The binder covers the face of one target helix, the loops at either end of it, and part of a second helix alongside. This patch of mixed hydrophobic and polar side chains belongs to an Asp23/Gls24 family envelope stress response protein from a Caldilineae bacterium.

The target's sequence is: MMIDANSPPAGRVTIAPQVLTTIVRQTTLGTEGVQSLAARRPPKRSRVRGRRAVEPGIEVIVSGGEVHVVLHINADPDANMVNLARTLQKEVAYAIKHIVGMGVSGVDVFIDNVTYPNSFATL

The helical, 66-residue minibinder starts as: SREERLERAVERLIERFEKKFEKLRKKIRAAKGNPERRRELREQWKQYLREMIQELVDLQAAAEQQ

A model of the two together, with the target as the first chain:
């Protein structure tokens, strides 16, 4: 009858990176004023401390039990961009901190295109 | 292996919820011009998020108790 006493609670903070990116993606896409995530993939970085997960428009870095998120989004043309960015910072931080239970060191929001209709793309 | 089974269970759970989010995203787009309906759909979106996270937490807790 062996009880694994070496299963420390620390395992509860070991969330698979794909879980974090899924939560960030769905929180972002569920926020009013977000048209889409940017199509570009975050560029390669020099080796970062901790674990890094990327997908188009999203970069997540987990270090020391804290999560740093970088978002690149396309916004609806009628959105107030300052309010949208603040809302995203609040909603993503809330999801990570209070629903997932991990610390948040920052959420950076970049609005790559506000309304980038085909006329801007032809420039 | 047990680790591979957990990984696959996490993937299946994520895929299941991704389908729910996809359906909701389509409904939100279809409800353009109806702000009350869009608000209701976004609340359901938040509920699916909470459910997905709770199930993921439960999966990882169970695997750690082996």
């Amino acid at each position: 009858m062996m009880i694994d006493a070496n299963s420390p609670p620390a395992g509860r903070v070991t969330i698979a990176p794909q879980v974090l990116t899924t939560i960030v993606r769905q929180t972002t896409l569920g926020t009013e004023g977000v048209q889409s995530l940017a199509a570009r993939r975050p560029p390669k970085r020099s080796r970062v401390r901790g674990r890094r997960a990327v997908e188009p428009g999203i970069e997540v870095i987990v270090s020391g039990g804290e999560v740093h998120v970088v978002l690149h989004i396309n916004a609806d043309p009628d959105a107030n961009m300052v309010n949208l960015a603040r809302t995203l910072q609040k909603e993503v931080a809330y999801a990570i901190k209070h629903i997932v239970g991990m610390g948040v060191s920052g959420v950076d929001v970049f609005i790559d295109n506000v309304t980038y209709p085909n006329s801007f793309a032809t420039l | 292996s047990r680790e591979e089974r957990l990984e696959r269970a996490v993937e299946r759970l994520i895929e299941r919820f991704e389908k729910k989010f996809e359906k909701l995203r389509k409904k939100i787009r279809a409800a353009k011009g109806n702000p009350e309906r869009r608000r209701e759909l976004r609340e359901q979106w938040k509920q699916y998020l909470r459910e997905m996270i709770q199930e993921l937490v439960d999966l990882q807790a169970a695997a750690e108790q082996q």

All structures and binding outcomes here come from computation, not measurement. Each design is built from and compared with the baseline, the best design so far.

In the starting binder, Phe21 rests against the target's Gln26, and Gln60 against the target's Ile15. What is the likely effect of changing phenylalanine 21 to glutamate and glutamine 60 to glycine? A large loss in predicted binding. The design cannot be placed reliably on the target, so no contacts explain the result, though removing an aromatic ring and putting glycine in a helix could both contribute.

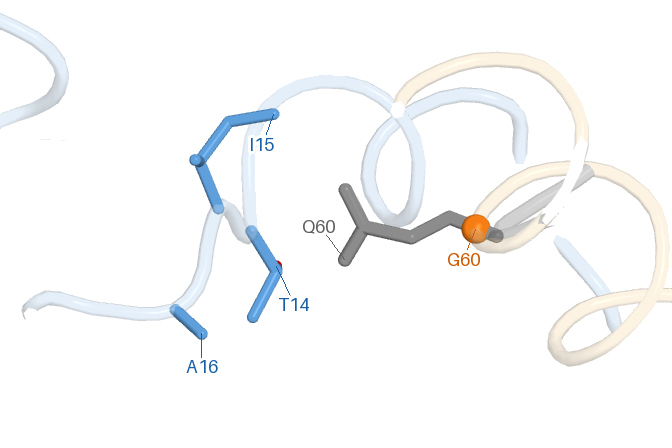
Glutamine 60 to glycine is overlaid on the baseline's pose near the target's Thr14, Ile15 and Ala16, with the old residue gray, the new orange and the target blue. Here and below, any dashes link polar atoms that lie close in one sampled model; the text counts only contacts that most of the models share.

At the same two sites, what verdict would you give phenylalanine 21 to methionine with glutamine 60 to asparagine? Unfavourable; predicted binding goes down. Met21 still meets the target's Gln26, but Asn60 makes no lasting contact. The binder also moves, losing a hydrogen bond to the target's Gln26 backbone and a contact with its Thr27, which may account for the loss.

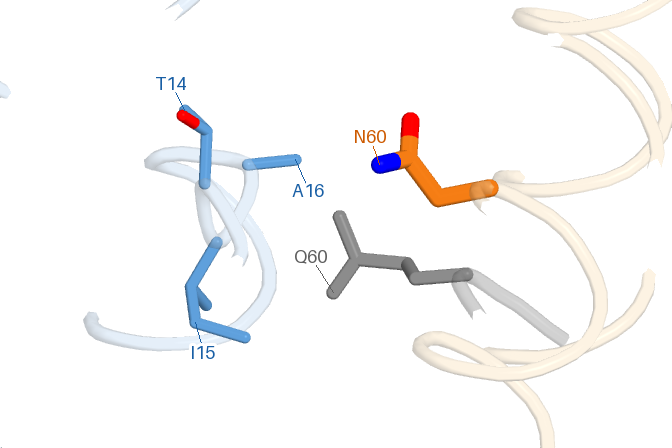
Glutamine 60 to asparagine is shown beside the target's Thr14, Ile15 and Ala16.

On the binder's second helix, Arg42 forms a salt bridge with the target's Glu32 and a hydrogen bond to its Gly30 backbone. The binder's Trp45 lies across the target's Gln26, Leu29 and Gly30, hydrogen-bonding to the Gln26 backbone. Does the binder do better with arginine 42 to tyrosine and tryptophan 45 to tyrosine? Yes, it is predicted to bind better, and this becomes the baseline. Tyr42 covers the target's Gly30, Thr31 and Glu32, while Tyr45 hydrogen-bonds to both backbone and side chain of the target's Gln26. A flat ring may suit the exposed backbone around glycine, but either substitution could be responsible.

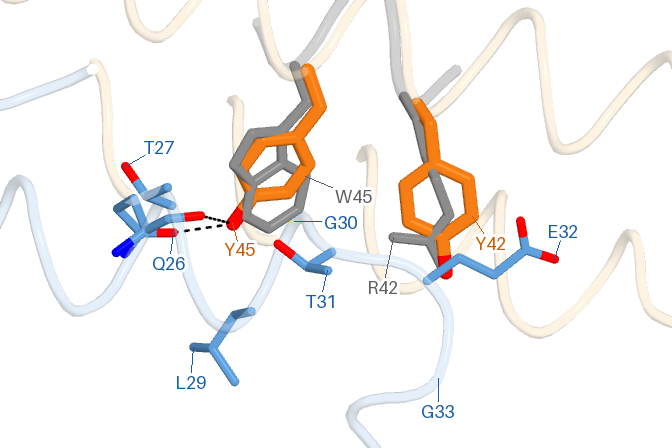
Arginine 42 to tyrosine and tryptophan 45 to tyrosine appear with the target's Gln26, Gly30, Thr31 and Glu32.

The binder's Glu18 makes a salt bridge to the target's Arg25 and, like the binder's Tyr45, hydrogen-bonds to the target's Gln26. Would glutamate 18 to aspartate with tyrosine 45 to proline give the target a stronger partner? No, an equivalent one by prediction, so the baseline stays. Asp18 keeps both interactions, while Pro45 loses touch with the target. New contacts with the target's Ile23, Tyr94 and Ile99 may compensate.

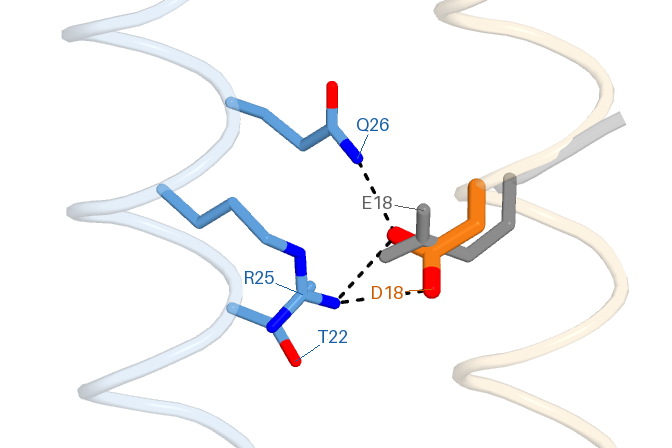
Glutamate 18 to aspartate is drawn with the target's Thr22, Arg25 and Gln26.

The binder's own Arg25 touches the target's Leu29 and hydrogen-bonds to its Gln26, where the binder's Phe21 also rests. Would adopting phenylalanine 21 to tryptophan and arginine 25 to asparagine improve our binder? No, the prediction is a large setback. Trp21 still meets the target's Gln26, but Asn25 falls out of contact. Lost reach, a bulkier ring, or both may be to blame.

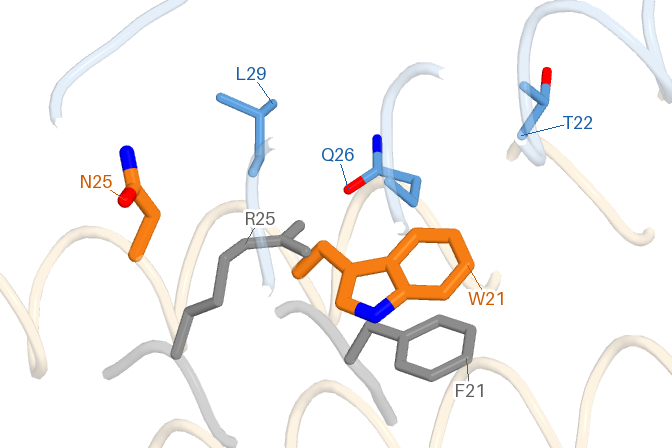
Arginine 25 to asparagine and phenylalanine 21 to tryptophan appear near the target's Thr22, Gln26 and Leu29.

The binder's Val10 only grazes the target's Val19, as the binder's Arg50 does the target's Ile99. What should we expect from valine 10 to threonine with arginine 50 to tyrosine? A large gain in predicted binding, and both enter the baseline. Thr10 remains peripheral, whereas Tyr50 lies against the target's Tyr94 and Ile99 and hydrogen-bonds to its Glu91. The binder's Val57 also reaches the target's Val100. Fuller coverage of this second target helix is a plausible reason, though the substitutions are not separated.

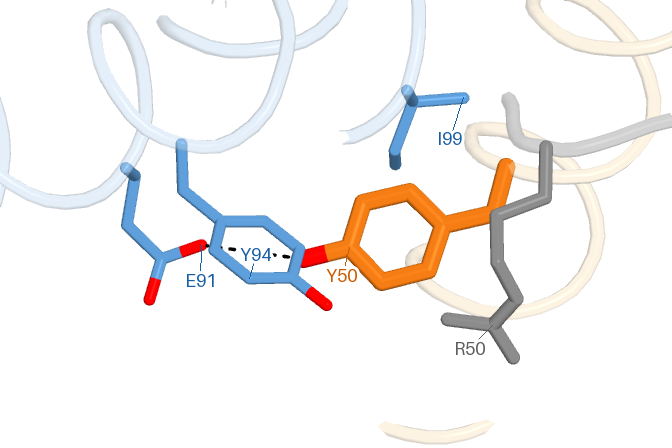
Arginine 50 to tyrosine is shown with the target's Glu91, Tyr94 and Ile99.

Given those contacts, how would you judge tyrosine 50 to proline? Neutral; predicted binding is about flat, and tyrosine stays. Pro50 keeps only the contact with the target's Ile99, while other binder residues gain contacts with the target's Gln18 and Gln26. These may offset the loss, and the tyrosine's hydrogen bond appears dispensable.

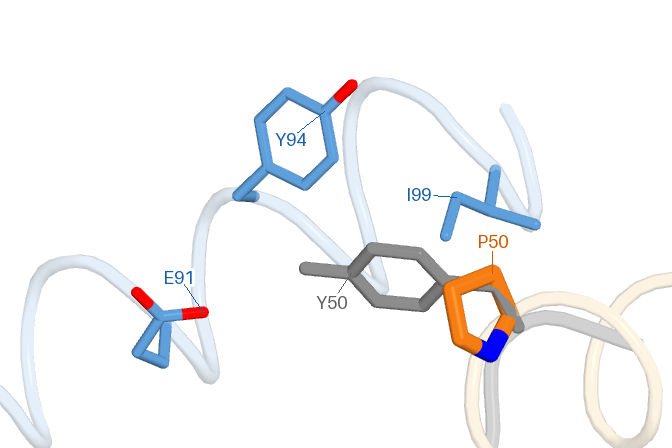
Tyrosine 50 to proline is drawn beside the target's Glu91, Tyr94 and Ile99.

The binder's Leu56 sits against the target's Val19 and Ile23. Is binding better with leucine 56 to tyrosine? No, it is predicted to be worse. Tyr56 touches the target's Ile15, Ala16 and Val19 and hydrogen-bonds to the Ala16 backbone, but leaves Ile23. The binder settles differently, and its Tyr50 parts from the target's Tyr94, suggesting that the larger side chain fits only by disturbing the rest.

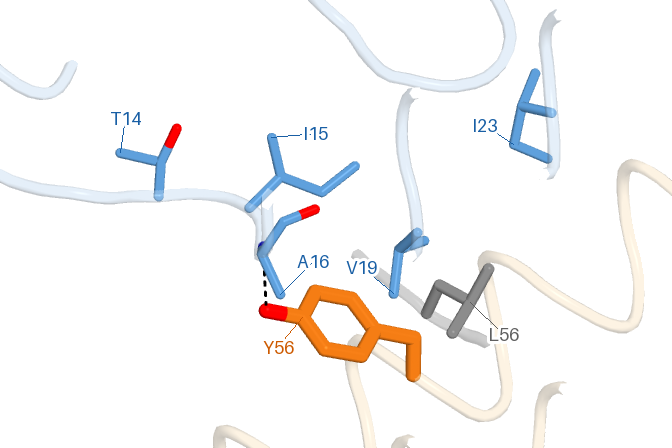
Leucine 56 to tyrosine appears among the target's Ile15, Ala16, Val19 and Ile23.

The binder's Gln54 brushes the target's Ile99, and the binder's Gln60 meets the target's Ile15. Do glutamine 54 to histidine and glutamine 60 to serine make a stronger partner? No, the modelled partner is equivalent, and neither is kept. His54 settles against the target's Ile99 while Ser60 only skims the target's loop, so a gain may cancel a loss.

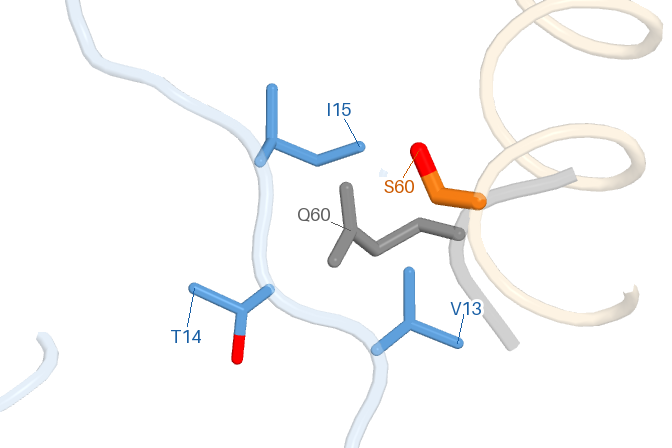
Glutamine 60 to serine is shown by the target's Val13, Thr14 and Ile15.

The binder's Leu49 contacts the target's Gln26 and Thr27. Would leucine 49 to alanine improve on the baseline? No, it is a lateral change in predicted binding, and leucine stays. Ala49 retains only the Gln26 contact. Hydrogen bonds to that target residue are lost, but added packing by the binder's Tyr42 and Tyr45 may make up the difference.

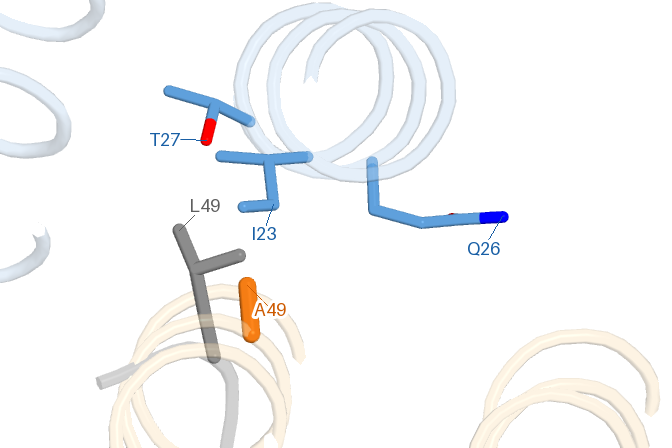
Leucine 49 to alanine is drawn with the target's Ile23, Gln26 and Thr27.

The binder's Tyr45 touches the target's Gly30 and hydrogen-bonds to its Gln26, which the binder's Met52 also contacts. What is the likely effect of tyrosine 45 to tryptophan with methionine 52 to phenylalanine? A large loss in predicted binding. Trp45 keeps only the backbone hydrogen bond, Phe52 lies on the target's Val19, Thr22 and Ile23, and contacts with the target's Tyr94 and Val100 disappear. The added bulk may ease the binder off the second target helix.

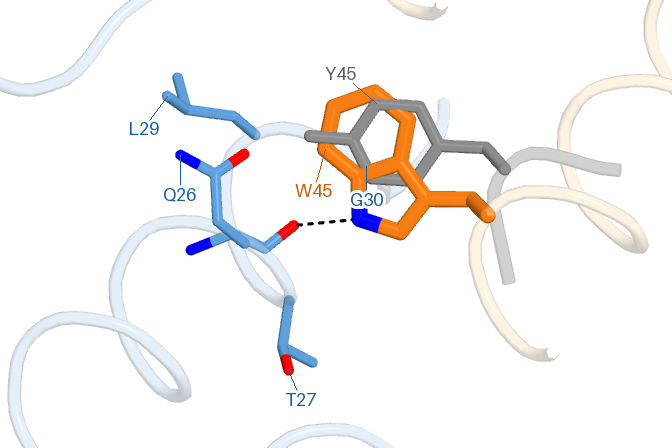
Tyrosine 45 to tryptophan appears beside the target's Gln26, Thr27, Leu29 and Gly30.

The binder's Glu18 still pairs with the target's Arg25 and Gln26. What verdict would you give the charge reversal of glutamate 18 to lysine? Neutral; computed binding hardly moves, and glutamate stays. Lys18 loses both the salt bridge and the hydrogen bond, merely brushing the target's Gln26. These interactions may be worth little because water competes for them.

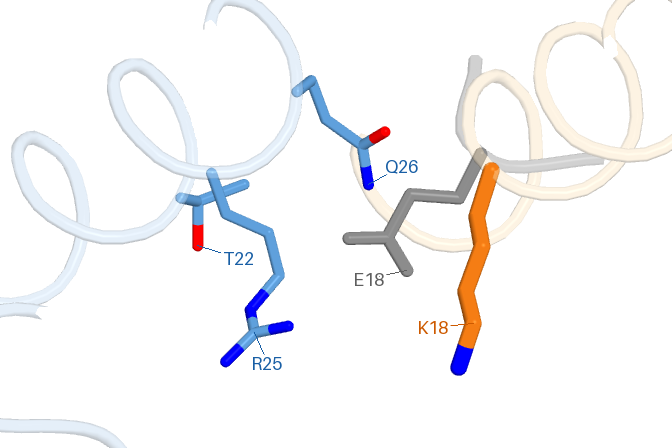
Glutamate 18 to lysine is shown near the target's Thr22, Arg25 and Gln26.

The binder's Gln60 rests on the target's Ile15. Does the binder hold on better with glutamine 60 to tyrosine? Yes, predicted binding is better, and this becomes the baseline. Tyr60 spans the target's Val13 and Ile15. This lone substitution earns the credit, probably because its ring covers more of the hydrophobic loop.

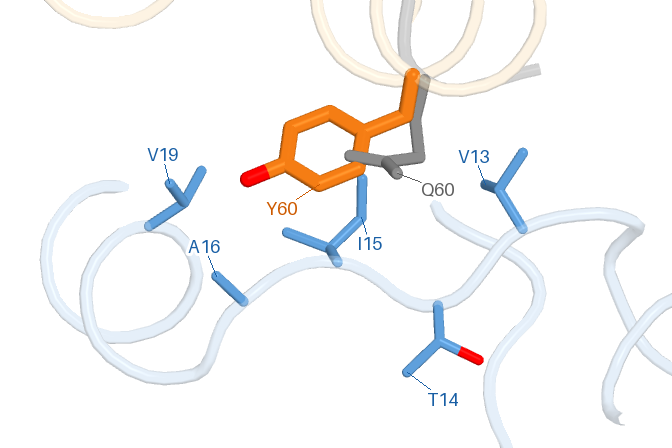
Glutamine 60 to tyrosine is drawn with the target's Val13 through Ala16 and Val19.

The binder's Ile14 touches the target's Thr22, and the binder's Tyr50 lies against the target's Tyr94 and Ile99. Would isoleucine 14 to glutamine with tyrosine 50 to tryptophan give the target a stronger partner? No, a weaker one by prediction. Gln14 adds a hydrogen bond to the target's Thr22 and Trp50 keeps the same neighbours, so the contacts do not explain the loss.

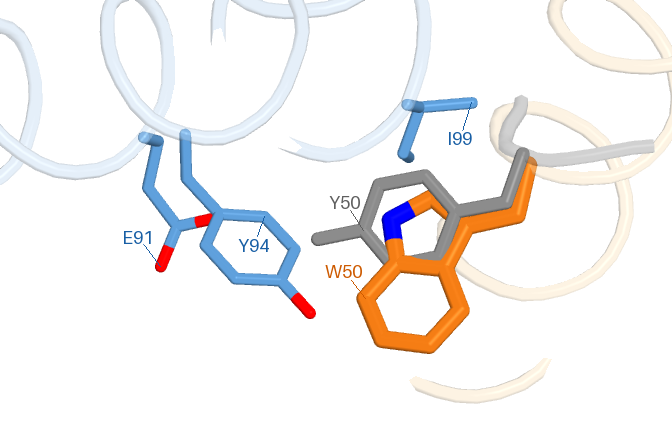
Tyrosine 50 to tryptophan appears with the target's Glu91, Tyr94 and Ile99.

The binder's Lys46 forms a salt bridge with the target's Glu91. Would lysine 46 to serine improve our binder? No, the prediction is a sideways move, and lysine stays. Ser46 holds no stable contact, while the binder's Met52 gains one with the target's Ile23. This salt bridge, too, seems to contribute little.

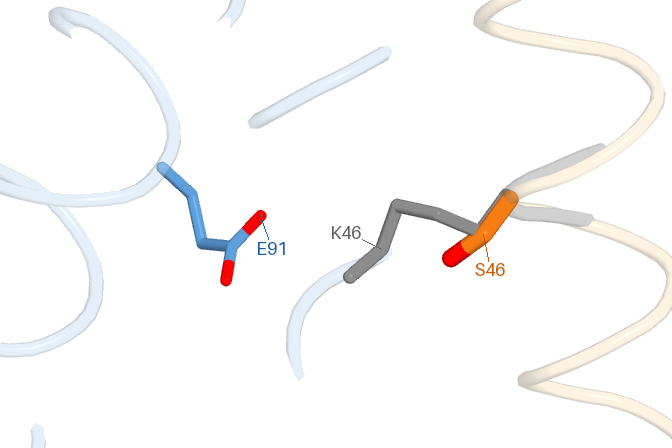
Lysine 46 to serine is shown opposite the target's Glu91.

The binder's Phe21 leans on the target's Gln26, while the binder's Glu64 just reaches the target's Arg12 and Val13. What should we expect from phenylalanine 21 to tryptophan with glutamate 64 to phenylalanine? A large drop in predicted binding. Phe64 finds no lasting partner. Trp21 stays against the target's Gln26, which loses hydrogen bonds with the binder's Glu18 and Tyr45. Both designs carrying Trp21 fare badly, which suggests crowding, although neither isolates it.

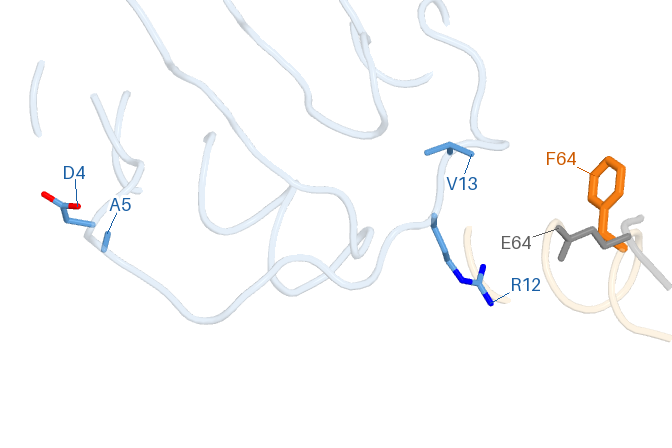
Glutamate 64 to phenylalanine is drawn near the target's Asp4, Ala5, Arg12 and Val13.

The binder's Gln54 makes only glancing contact with the target's Ile99. How would you judge glutamine 54 to asparagine? Neutral; predicted binding is essentially unchanged, and glutamine stays. Asn54 is just as marginal, so shortening the side chain probably alters little.

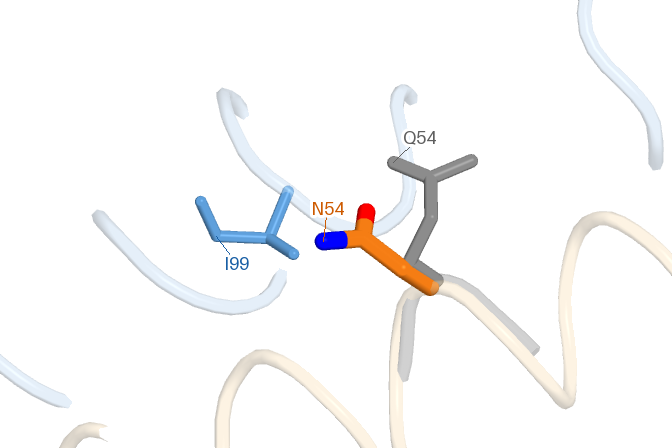
Glutamine 54 to asparagine appears beside the target's Ile99.

The best design combines valine 10 to threonine with tyrosines at positions 42, 45, 50 and 60. Its interface is modelled with confidence, and it is predicted to bind far better than the start.

Its sequence is: SREERLERATERLIERFEKKFEKLRKKIRAAKGNPERRRELYEQYKQYLYEMIQELVDLYAAAEQQ

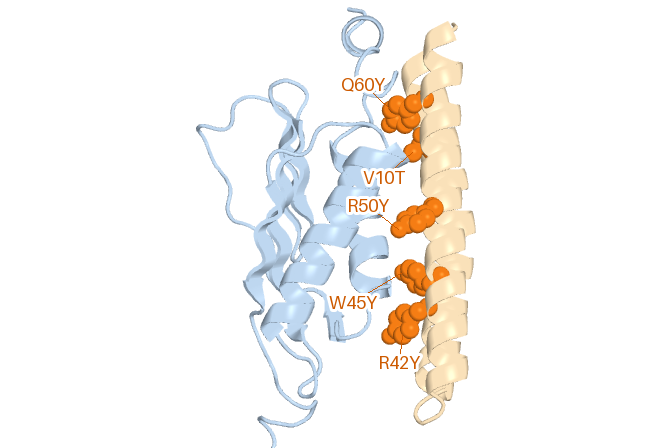
The whole complex shows the target in pale blue and the binder in pale orange, with side chains that differ from the start as orange spheres.

What, then, does this target want? The predictions favor aromatic side chains around an aliphatic centre. The clearest case is the binder's Tyr60 over the target's Val13 and Ile15. Binder tyrosines at 42 and 45, near the target's Gly30, and at 50, against its Tyr94 and Ile99, are favored as parts of paired substitutions, though designs with proline at 45 or 50 hold level. In the centre, the binder's Ile53, Leu56 and Val57 cover the target's Val19, Ile23, Ile99 and Val100. Of these binder positions only 56 is probed, and it prefers leucine to tyrosine.

The predictions also favor keeping the binder's Phe21 and Arg25 beside the target's Gln26, along with the binder's Ile14 and Met52: every design replacing one loses ground, though always with a second substitution. Salt bridges from binder positions 18 and 46 appear optional, and positions 49 and 54 tolerate smaller side chains. The main thing to avoid is extra bulk at binder position 56, and probably at 21 and 52, where larger rings come with lost contacts elsewhere in the interface.